Client: Which surface of the target does this minibinder cover?

Consultant: The target is holo-[acyl-carrier-protein] synthase from Orientia tsutsugamushi, and the modelled site spans a short stretch of strand and the neighbouring helices. Aromatic and aliphatic side chains lie there among lysines, arginines and the occasional acid. All effects on binding described here are predicted from computed structures, not measured at the bench.

Client: Here is the target sequence: MIYGIGTDIIHIPRIEQLINKYSTKFINRILGKNEITIYQSLSIKQQTNFVAKRFAGKESVAKAIGTGITSSLLLRDIEILNNNLGKPIVYIPNAAKILLNNIKLTEYKIDISLSDDYPLAIAFTVISASI

And here is the 94-residue starting binder, to which the edits apply: SEAENEAEHAKYEAEVQGLEAEVAEVEAIGSQGGSREERQRKAKAVYGKLKALLDRTQARFDESDKKAKTLRLQLEVLMDKMLIEMQKASRNEQ

Backbone model:
């Protein structure tokens, strides 16, 4: 069963401007610790796309949960990392896991797809119940 | 309307640009040999303006508004910068 879906679209040039103006101060509000490590290993051209996809991705995850980004569910608290095949994997904080458990969604999958075609980045998230 | 929403974004973006310049002025005080009291006072004033604009942005635009999302992030970054300047001034006074 599908519990929720989320989509988000962002303008990459807007993200680029904010990265250029604020550098690490902006990045630290979007990216989690493990994502910052990956970000730092990327070329400058790749860094903007990485951040834009993560911003759209995390917004889409929060929409699929049903809360959106709130004071209790920050962008940096959601991490999107790749497995060995390059598939994006979503990790949500304990606060979000507790929220899903409170609505009786104890067995679930979070699937995400990220794409970009300049000047846009898009994300799609599906949360499905295992039972 | 889309045209009205775009004009409103431009107004808010211009206000953010003005406050961005004020933030830069505060950050420059310490490196220019400015007084600790002047830096603290200006940082506190600019923080208040940033907070008021953040609140207005949240009230004016839906949470799903794409430009408002990035404006709020920008404002939060600027507010963090002013908190750091206020902490530096406060720490040095002790």
């Amino acid at each position: 069963m599908i519990y929720g879906i989320g989509t988000d679209i962002i303008h990459i040039p807007r993200i680029e401007q904010l990265i250029n103006k604020y550098s690490t101060k902006f990045i630290n509000r979007i990216l989690g610790k493990n994502e910052i490590t990956i970000y730092q290993s990327l070329s400058i051209k790749q860094q903007t796309n990485f951040v834009a996809k993560r911003f759209a991705g995390k917004e889409s995850v929060a929409k699929a949960i049903g809360t959106g980004i709130t004071s209790s569910l920050l962008l940096r608290d959601i991490e999107i990392l790749n497995n060995n095949l390059g598939k994006p994997i979503v990790y949500i904080p304990n606060a979000a896991k507790i929220l899903l458990n409170n609505i009786k969604l104890t067995e679930y999958k979070i699937d995400i797809s990220l794409s970009d075609d300049y000047p846009l980045a898009i994300a799609f998230t599906v949360i499905s119940a295992s039972i | 309307s889309e045209a009205e929403n775009e004009a409103e974004h431009a107004k808010y973006e211009a206000e953010v640009q003005g406050l961005e310049a004020e933030v830069a002025e505060v950050e420059a005080i310490g490196s220019q040999g400015g007084s600790r009291e002047e830096r603290q006072r200006k940082a506190k004033a600019v923080y208040g303006k940033l907070k008021a604009l953040l609140d207005r942005t949240q009230a004016r635009f839906d949470e799903s508004d794409k430009k408002a999302k990035t404006l709020r992030l920008q404002l939060e970054v600027l507010m963090d910068k002013m908190l750091i300047e206020m902490q530096k001034a406060s720490r040095n006074e002790q």

What happens with Glu20Tyr, in helix 1?

Consultant: The candidate fares just as poorly as the start in the prediction. An acid gives way to an aromatic ring, but neither design settles convincingly on the target, so there are no dependable contacts to compare. The start remains the current lead.

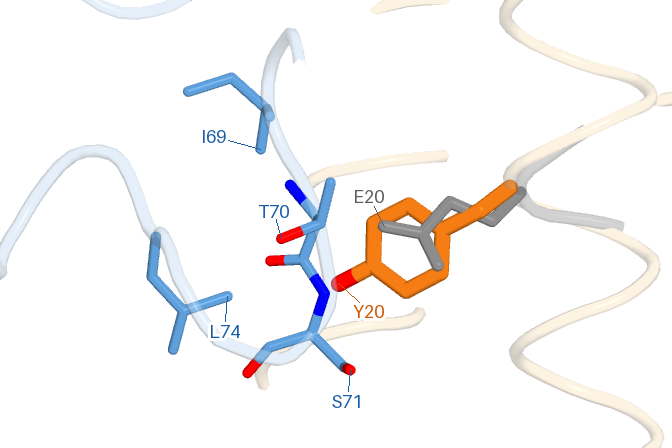
Glu20Tyr, with the old binder overlaid on the new pose, showing the old side chain in gray, the new one in orange and target Ile69, Thr70, Ser71 and Leu74 in blue. Each close-up shows one of several predicted models, with close polar atoms joined by dashes; the discussion ignores those that don't recur across predictions.

Client: What about Ser1Gly/Lys67Ser/Gln74Asn?

Consultant: Predicted binding stays equally poor. These edits trim the binder's first residue, remove a positive charge from helix 3 and shorten an amide on that helix. The binder's placement is still uncertain, and none of them is kept.

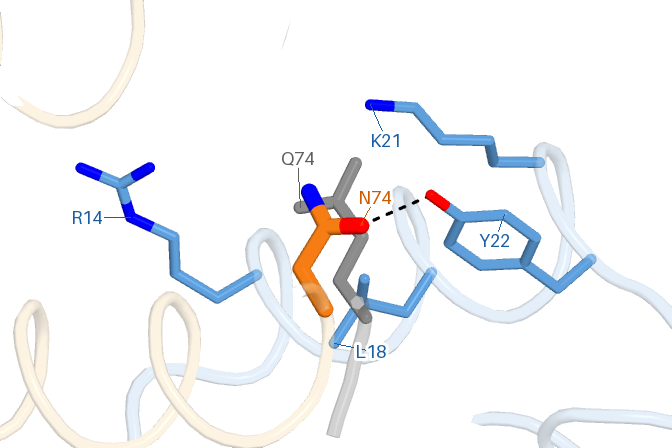
Gln74Asn beside target Arg14, Leu18, Lys21 and Tyr22.

Client: How does Ser64Asp do?

Consultant: It is predicted to improve binding. With serine in this loop position the binder has no reliable placement; with aspartate it takes up a defined one, forming a salt bridge to target Lys63. That pairing plausibly helps locate the binder, despite the like charge of target Asp8 nearby. This candidate becomes the current lead.

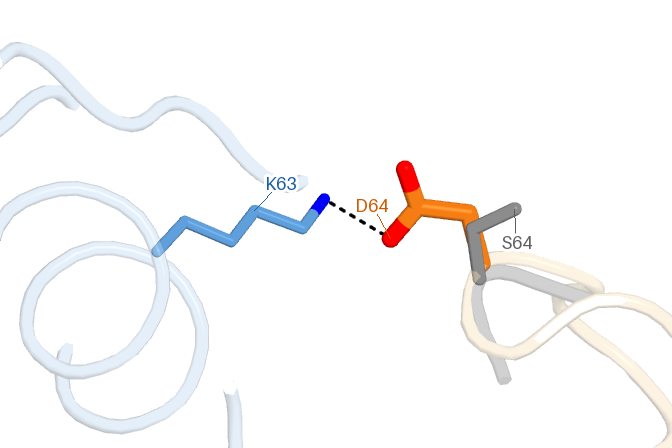
Ser64Asp with target Lys63.

Client: And Lys66Phe/Gln74Thr, both in helix 3?

Consultant: That candidate comes out behind in the prediction. In the current lead, binder Lys66 rests against Ile9 on the target's strand, while binder Gln74 hydrogen bonds to target Arg14 and Tyr22 and lies against Leu18 and Tyr22. After the edits, the pose becomes uncertain. Threonine may be too short to reach those partners, or the rigid phenyl ring may fit badly by the strand, but the effects cannot be separated. Both edits are dropped.

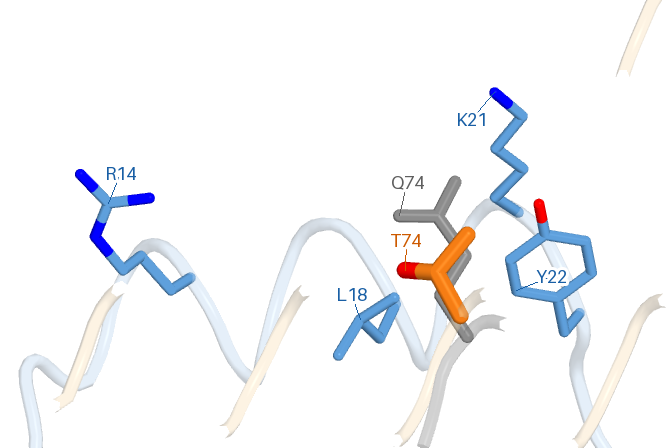
Gln74Thr among target Arg14, Leu18, Lys21 and Tyr22.

Client: What does Glu20Tyr/Gln74Glu give?

Consultant: It comes out slightly ahead in the prediction, and both edits carry forward. Binder Glu20 has a salt bridge to target Lys21 and a hydrogen bond to target Tyr22; tyrosine gives these up and leans against both side chains. Binder Glu74 keeps glutamine's packing and its hydrogen bond to target Tyr22, and now forms salt bridges with target Arg14 and Lys21. In effect, the acid serving that lysine moves from helix 1 to helix 3, though neither edit can be credited alone. Elsewhere, binder Lys69 gains contact with target Phe55, and binder Leu73 loses target Ile30.

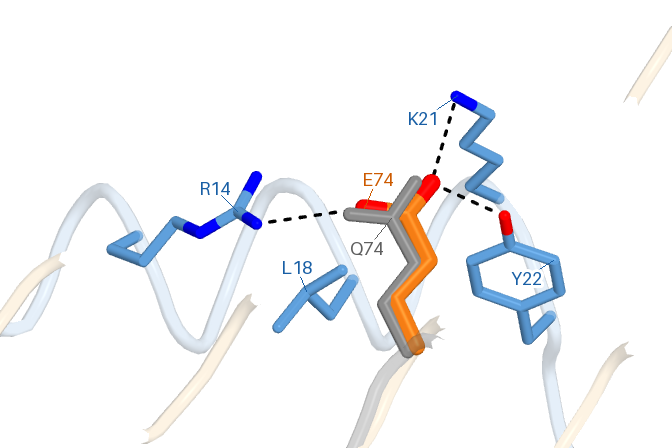
Gln74Glu with target Arg14, Leu18, Lys21 and Tyr22.

Client: What is the effect of Lys69Asp/Asp80Lys?

Consultant: The pair is predicted to impair binding severely. On helix 3 of the current lead, Lys69 pairs with target Asp8 and touches Phe55 and Glu59, albeit close to the target's positive Lys63. Binder Asp80 pairs with target Arg29. Reversing both charges would set like against like in each place, which may be why no credible pose remains. The current lead stands.

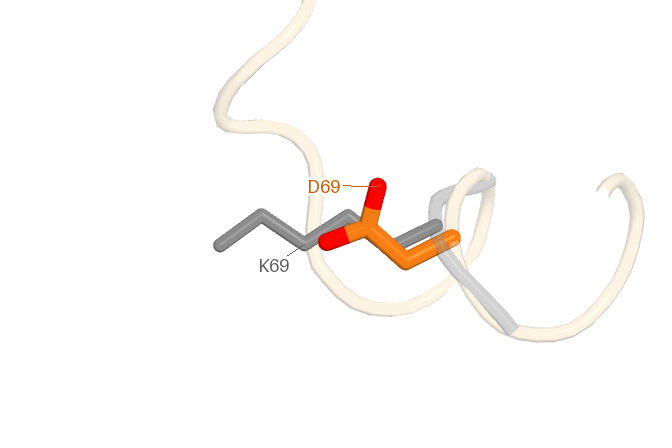
Lys69Asp, with the old binder overlaid on the new pose and no target residue near enough to draw.

Client: How about Leu71Trp/Asp80Gln?

Consultant: This comes out far behind in the prediction and is discarded. Binder Leu71, also on helix 3, only grazes target Arg14, whereas binder Asp80 has its salt bridge to target Arg29. With a bulky indole and a neutral amide in their places, the binder cannot be positioned reliably. The lost charge is a reasonable suspect, but so is the added bulk.

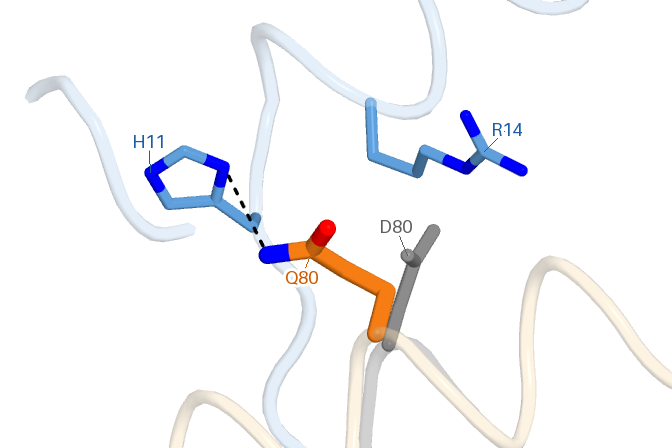
Asp80Gln, with the old binder overlaid on the new pose and target His11 and Arg14 drawn.

Client: What does Leu78Met do?

Consultant: It is predicted to improve binding slightly, so it joins the current lead. Either side chain at this helix 3 position sits against target Tyr22. The differences appear at binder Leu73, which gains target Arg29 and Ile30 while leaving Leu75, and at binder Lys69, which leaves target Phe55. Flexible, unbranched methionine may let the helix settle differently, but the contacts offer no clear explanation.

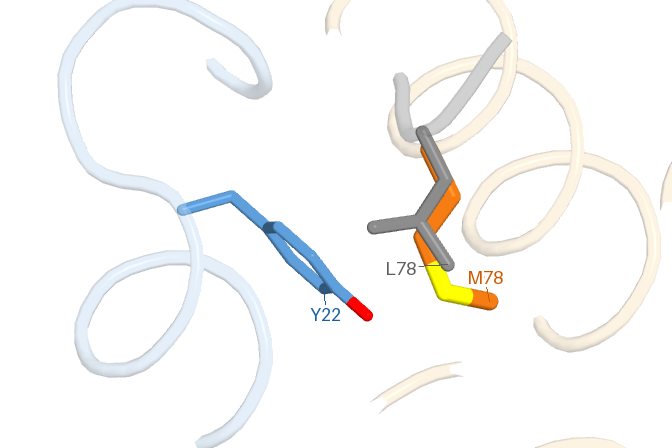
Leu78Met next to target Tyr22.

Client: And Gln17Glu/Lys66Val/Glu76Gly?

Consultant: Together they come out ahead in the prediction, and all three are kept. On helix 1, Gln17 merely brushes target Lys21, while Glu17 forms a salt bridge with it. Binder Val66 lies against target Ile10, where the lysine lies against Ile9. Binder Gly76 gives up glutamate's packing and salt bridge with target Arg29, and hydrogen bonds to it through the backbone instead.

Binder Lys69 also gains a hydrogen bond to the backbone of target Ile9, while binder Thr70 and Val77 lose contact with target Leu18 and Arg29, respectively. An acid facing a lysine and a nonpolar group by the strand both make chemical sense, but each edit's share is unknown.

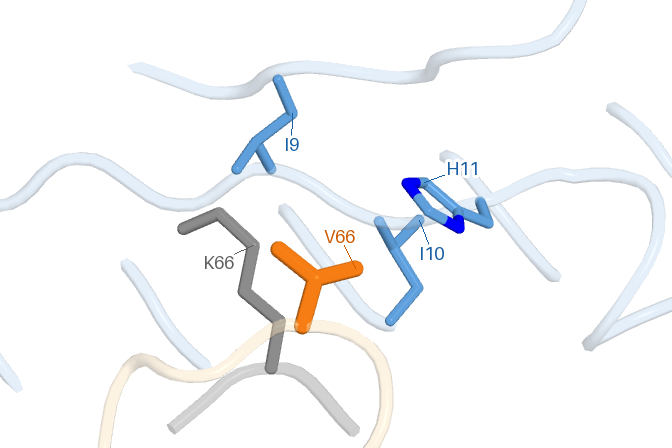
Lys66Val alongside target Ile9, Ile10 and His11.

Client: What happens with Lys69Tyr?

Consultant: This single edit is predicted to impair binding greatly. Binder Lys69 offers a salt bridge to target Asp8 and that hydrogen bond to the Ile9 backbone; with tyrosine, the model no longer finds a trustworthy arrangement. A slender, positively charged side chain therefore seems important against this strand, which also fits the earlier candidate with aspartate there. Lysine stays.

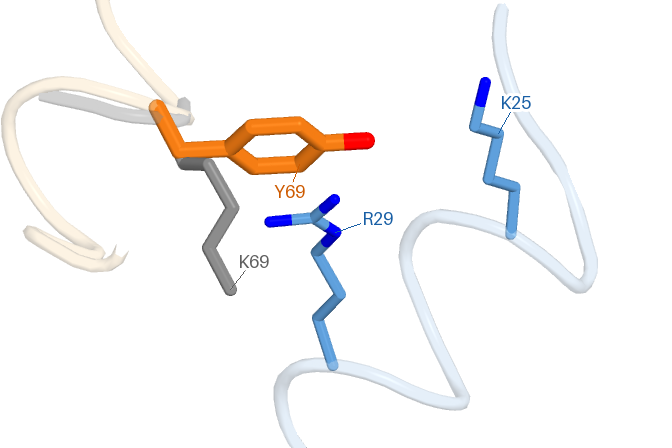
Lys69Tyr, with the old binder overlaid on the new pose and target Lys25 and Arg29 drawn.

Client: How does Thr70Gln/Leu73Trp/Met78Tyr fare?

Consultant: In the prediction it comes out far behind the current lead. Binder Thr70 touches target Ile10 and Arg14 and hydrogen bonds to the latter, binder Leu73 nestles among target Phe26, Arg29 and Phe55, and binder Met78 meets target Tyr22. Every replacement is larger, and the defined pose disappears. Crowding along helix 3 is a likely cause, though no single edit can be blamed. None is retained.

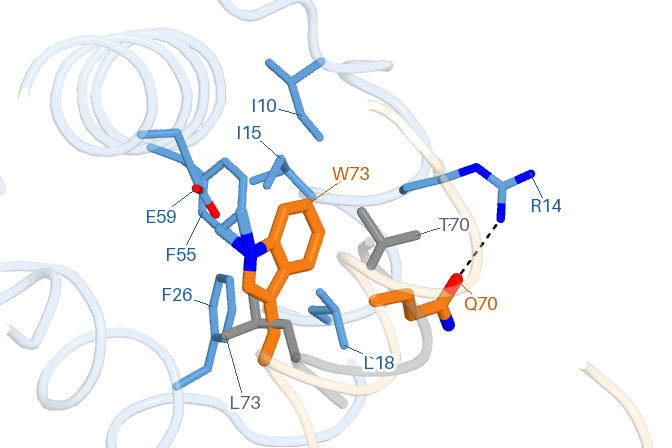
Leu73Trp and Thr70Gln with target Ile10, Arg14, Ile15, Leu18, Phe26, Phe55 and Glu59.

Client: What about Lys81Met/Ile84Glu, further along helix 3?

Consultant: The combination is predicted to improve binding and becomes the current lead. Binder Lys81 has no lasting contact with the target, and Ile84 scarcely reaches target Lys25. Now Met81 lies against target Tyr22 and Lys25, and Glu84 forms a salt bridge with that lysine. A lysine has a greasy stem and a charged tip, and this pair appears to suit both, while also removing a positive charge near a basic surface.

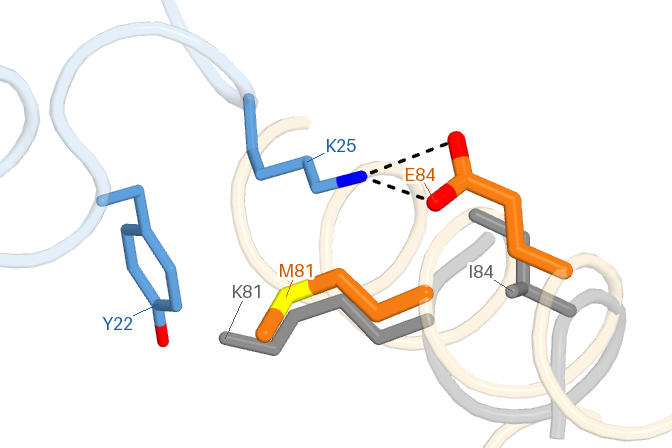
Lys81Met and Ile84Glu with target Tyr22 and Lys25.

Client: And Gln87Glu?

Consultant: Predicted binding is essentially unchanged. Neither side chain at this helix 3 position engages the target consistently, so the extra acid presumably lacks a partner. The edit is not adopted.

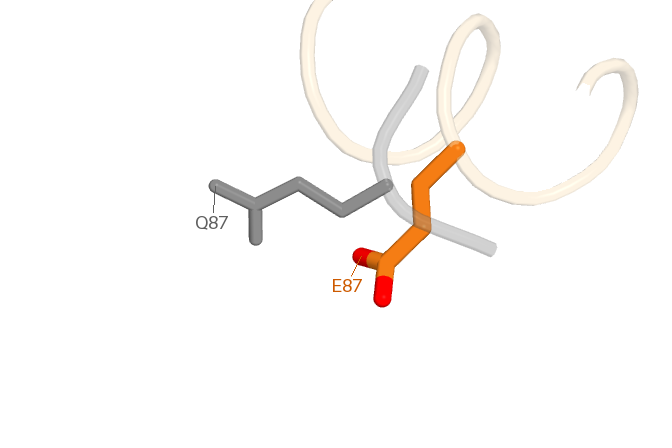
Gln87Glu, with no target residue close enough to show.

Client: What does Glu74Asn do?

Consultant: It comes out about level in the prediction. Asparagine loses the salt bridge to target Lys21 but preserves the packing against target Leu18 and Tyr22 and the hydrogen bond to Tyr22. That bridge thus looks dispensable here, perhaps because binder Glu17 also pairs with the lysine. Among other shifts, binder Val66 and Lys69 gain contact with target Ile9 and Ile10, respectively, and binder Leu73 loses target Ile30. The current lead keeps Glu74.

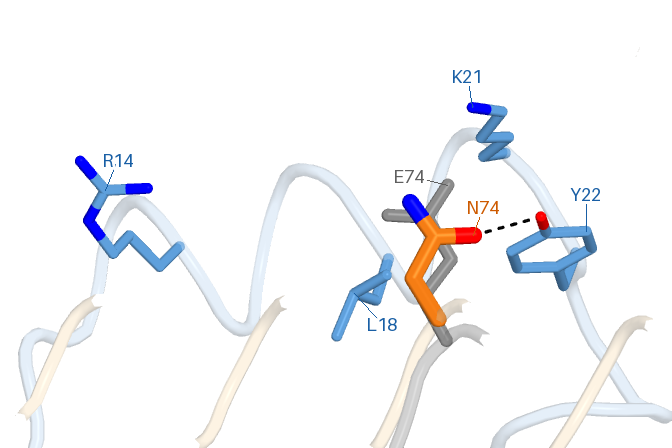
Glu74Asn near target Arg14, Leu18, Lys21 and Tyr22.

Client: How about Glu74Gln/Gly76Glu?

Consultant: That is predicted to impair binding, so neither edit is kept. Binder Gln74 retains the contacts with target Leu18 and Tyr22, and trades the salt bridge to Lys21 for a hydrogen bond. Binder Glu76 replaces the backbone hydrogen bond to target Arg29 with a salt bridge, and binder Arg72 gains one with target Glu59. However, binder Leu73 and Val77 lose their packing against target Ile30 and Lys25, respectively. A looser fit may outweigh the new charge pairs. Since an amide at position 74 is tolerated in the previous candidate, Gly76Glu is the likelier cause, but it is not isolated.

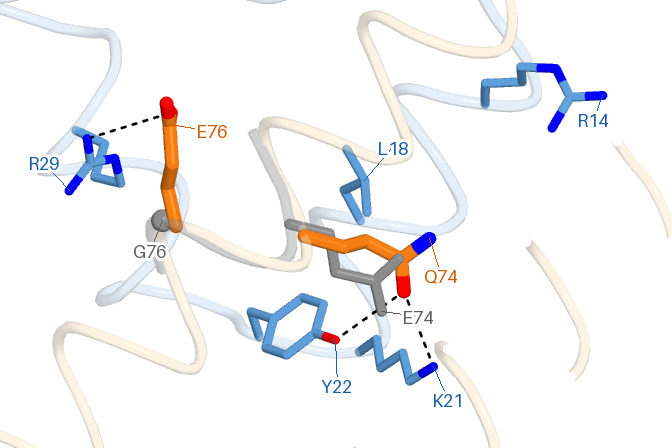
Glu74Gln and Gly76Glu with target Arg14, Leu18, Lys21, Tyr22 and Arg29.

Client: Which design is best overall?

Consultant: The one carrying Gln17Glu/Glu20Tyr/Ser64Asp/Lys66Val/Gln74Glu/Glu76Gly/Leu78Met/Lys81Met/Ile84Glu. It comes out far ahead of the start in the prediction, with moderate confidence in the modelled interface.

Its sequence is: SEAENEAEHAKYEAEVEGLYAEVAEVEAIGSQGGSREERQRKAKAVYGKLKALLDRTQARFDEDDVKAKTLRLELGVMMDMMLEEMQKASRNEQ

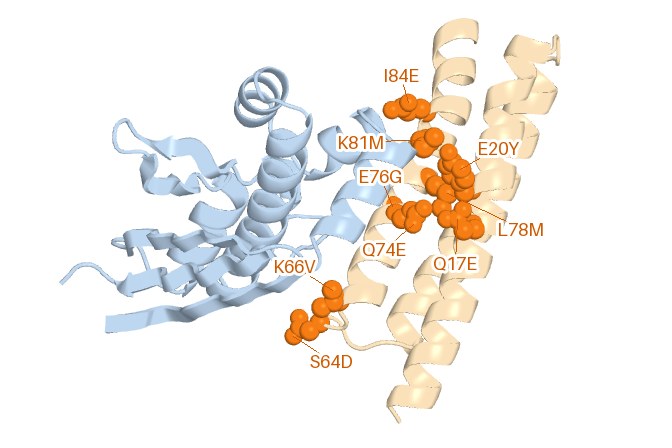
The whole final complex, with the target pale blue, the binder pale orange and side chains that differ from the start as orange spheres.

Client: So what does this target want from a binder?

Consultant: The predictions favor an interface carried by helix 3, with moderately sized nonpolar side chains at its centre. Binder Leu73 fits against target Phe26, Ile30 and Phe55, while binder Val77, Met78 and Met81, joined by Tyr20 from helix 1, gather around target Tyr22. Binder position 74 suits a polar side chain that both packs against and hydrogen bonds to that tyrosine. Compact residues occupy binder positions 66, 70 and 76, though the evidence for them comes from combined edits.

Around this centre, the predictions favor matched charges: binder Asp64 with target Lys63 and binder Lys69 with target Asp8, each supported by a single edit, and, less directly, binder Glu17, Asp80 and Glu84 with target Lys21, Arg29 and Lys25, respectively. They argue against replacing binder Lys69, and against combinations that remove the acid at 80 or put large aromatic rings at 66, 71, 73 or 78. An acid without a partner brings no predicted gain, and an added salt bridge may not repay lost packing.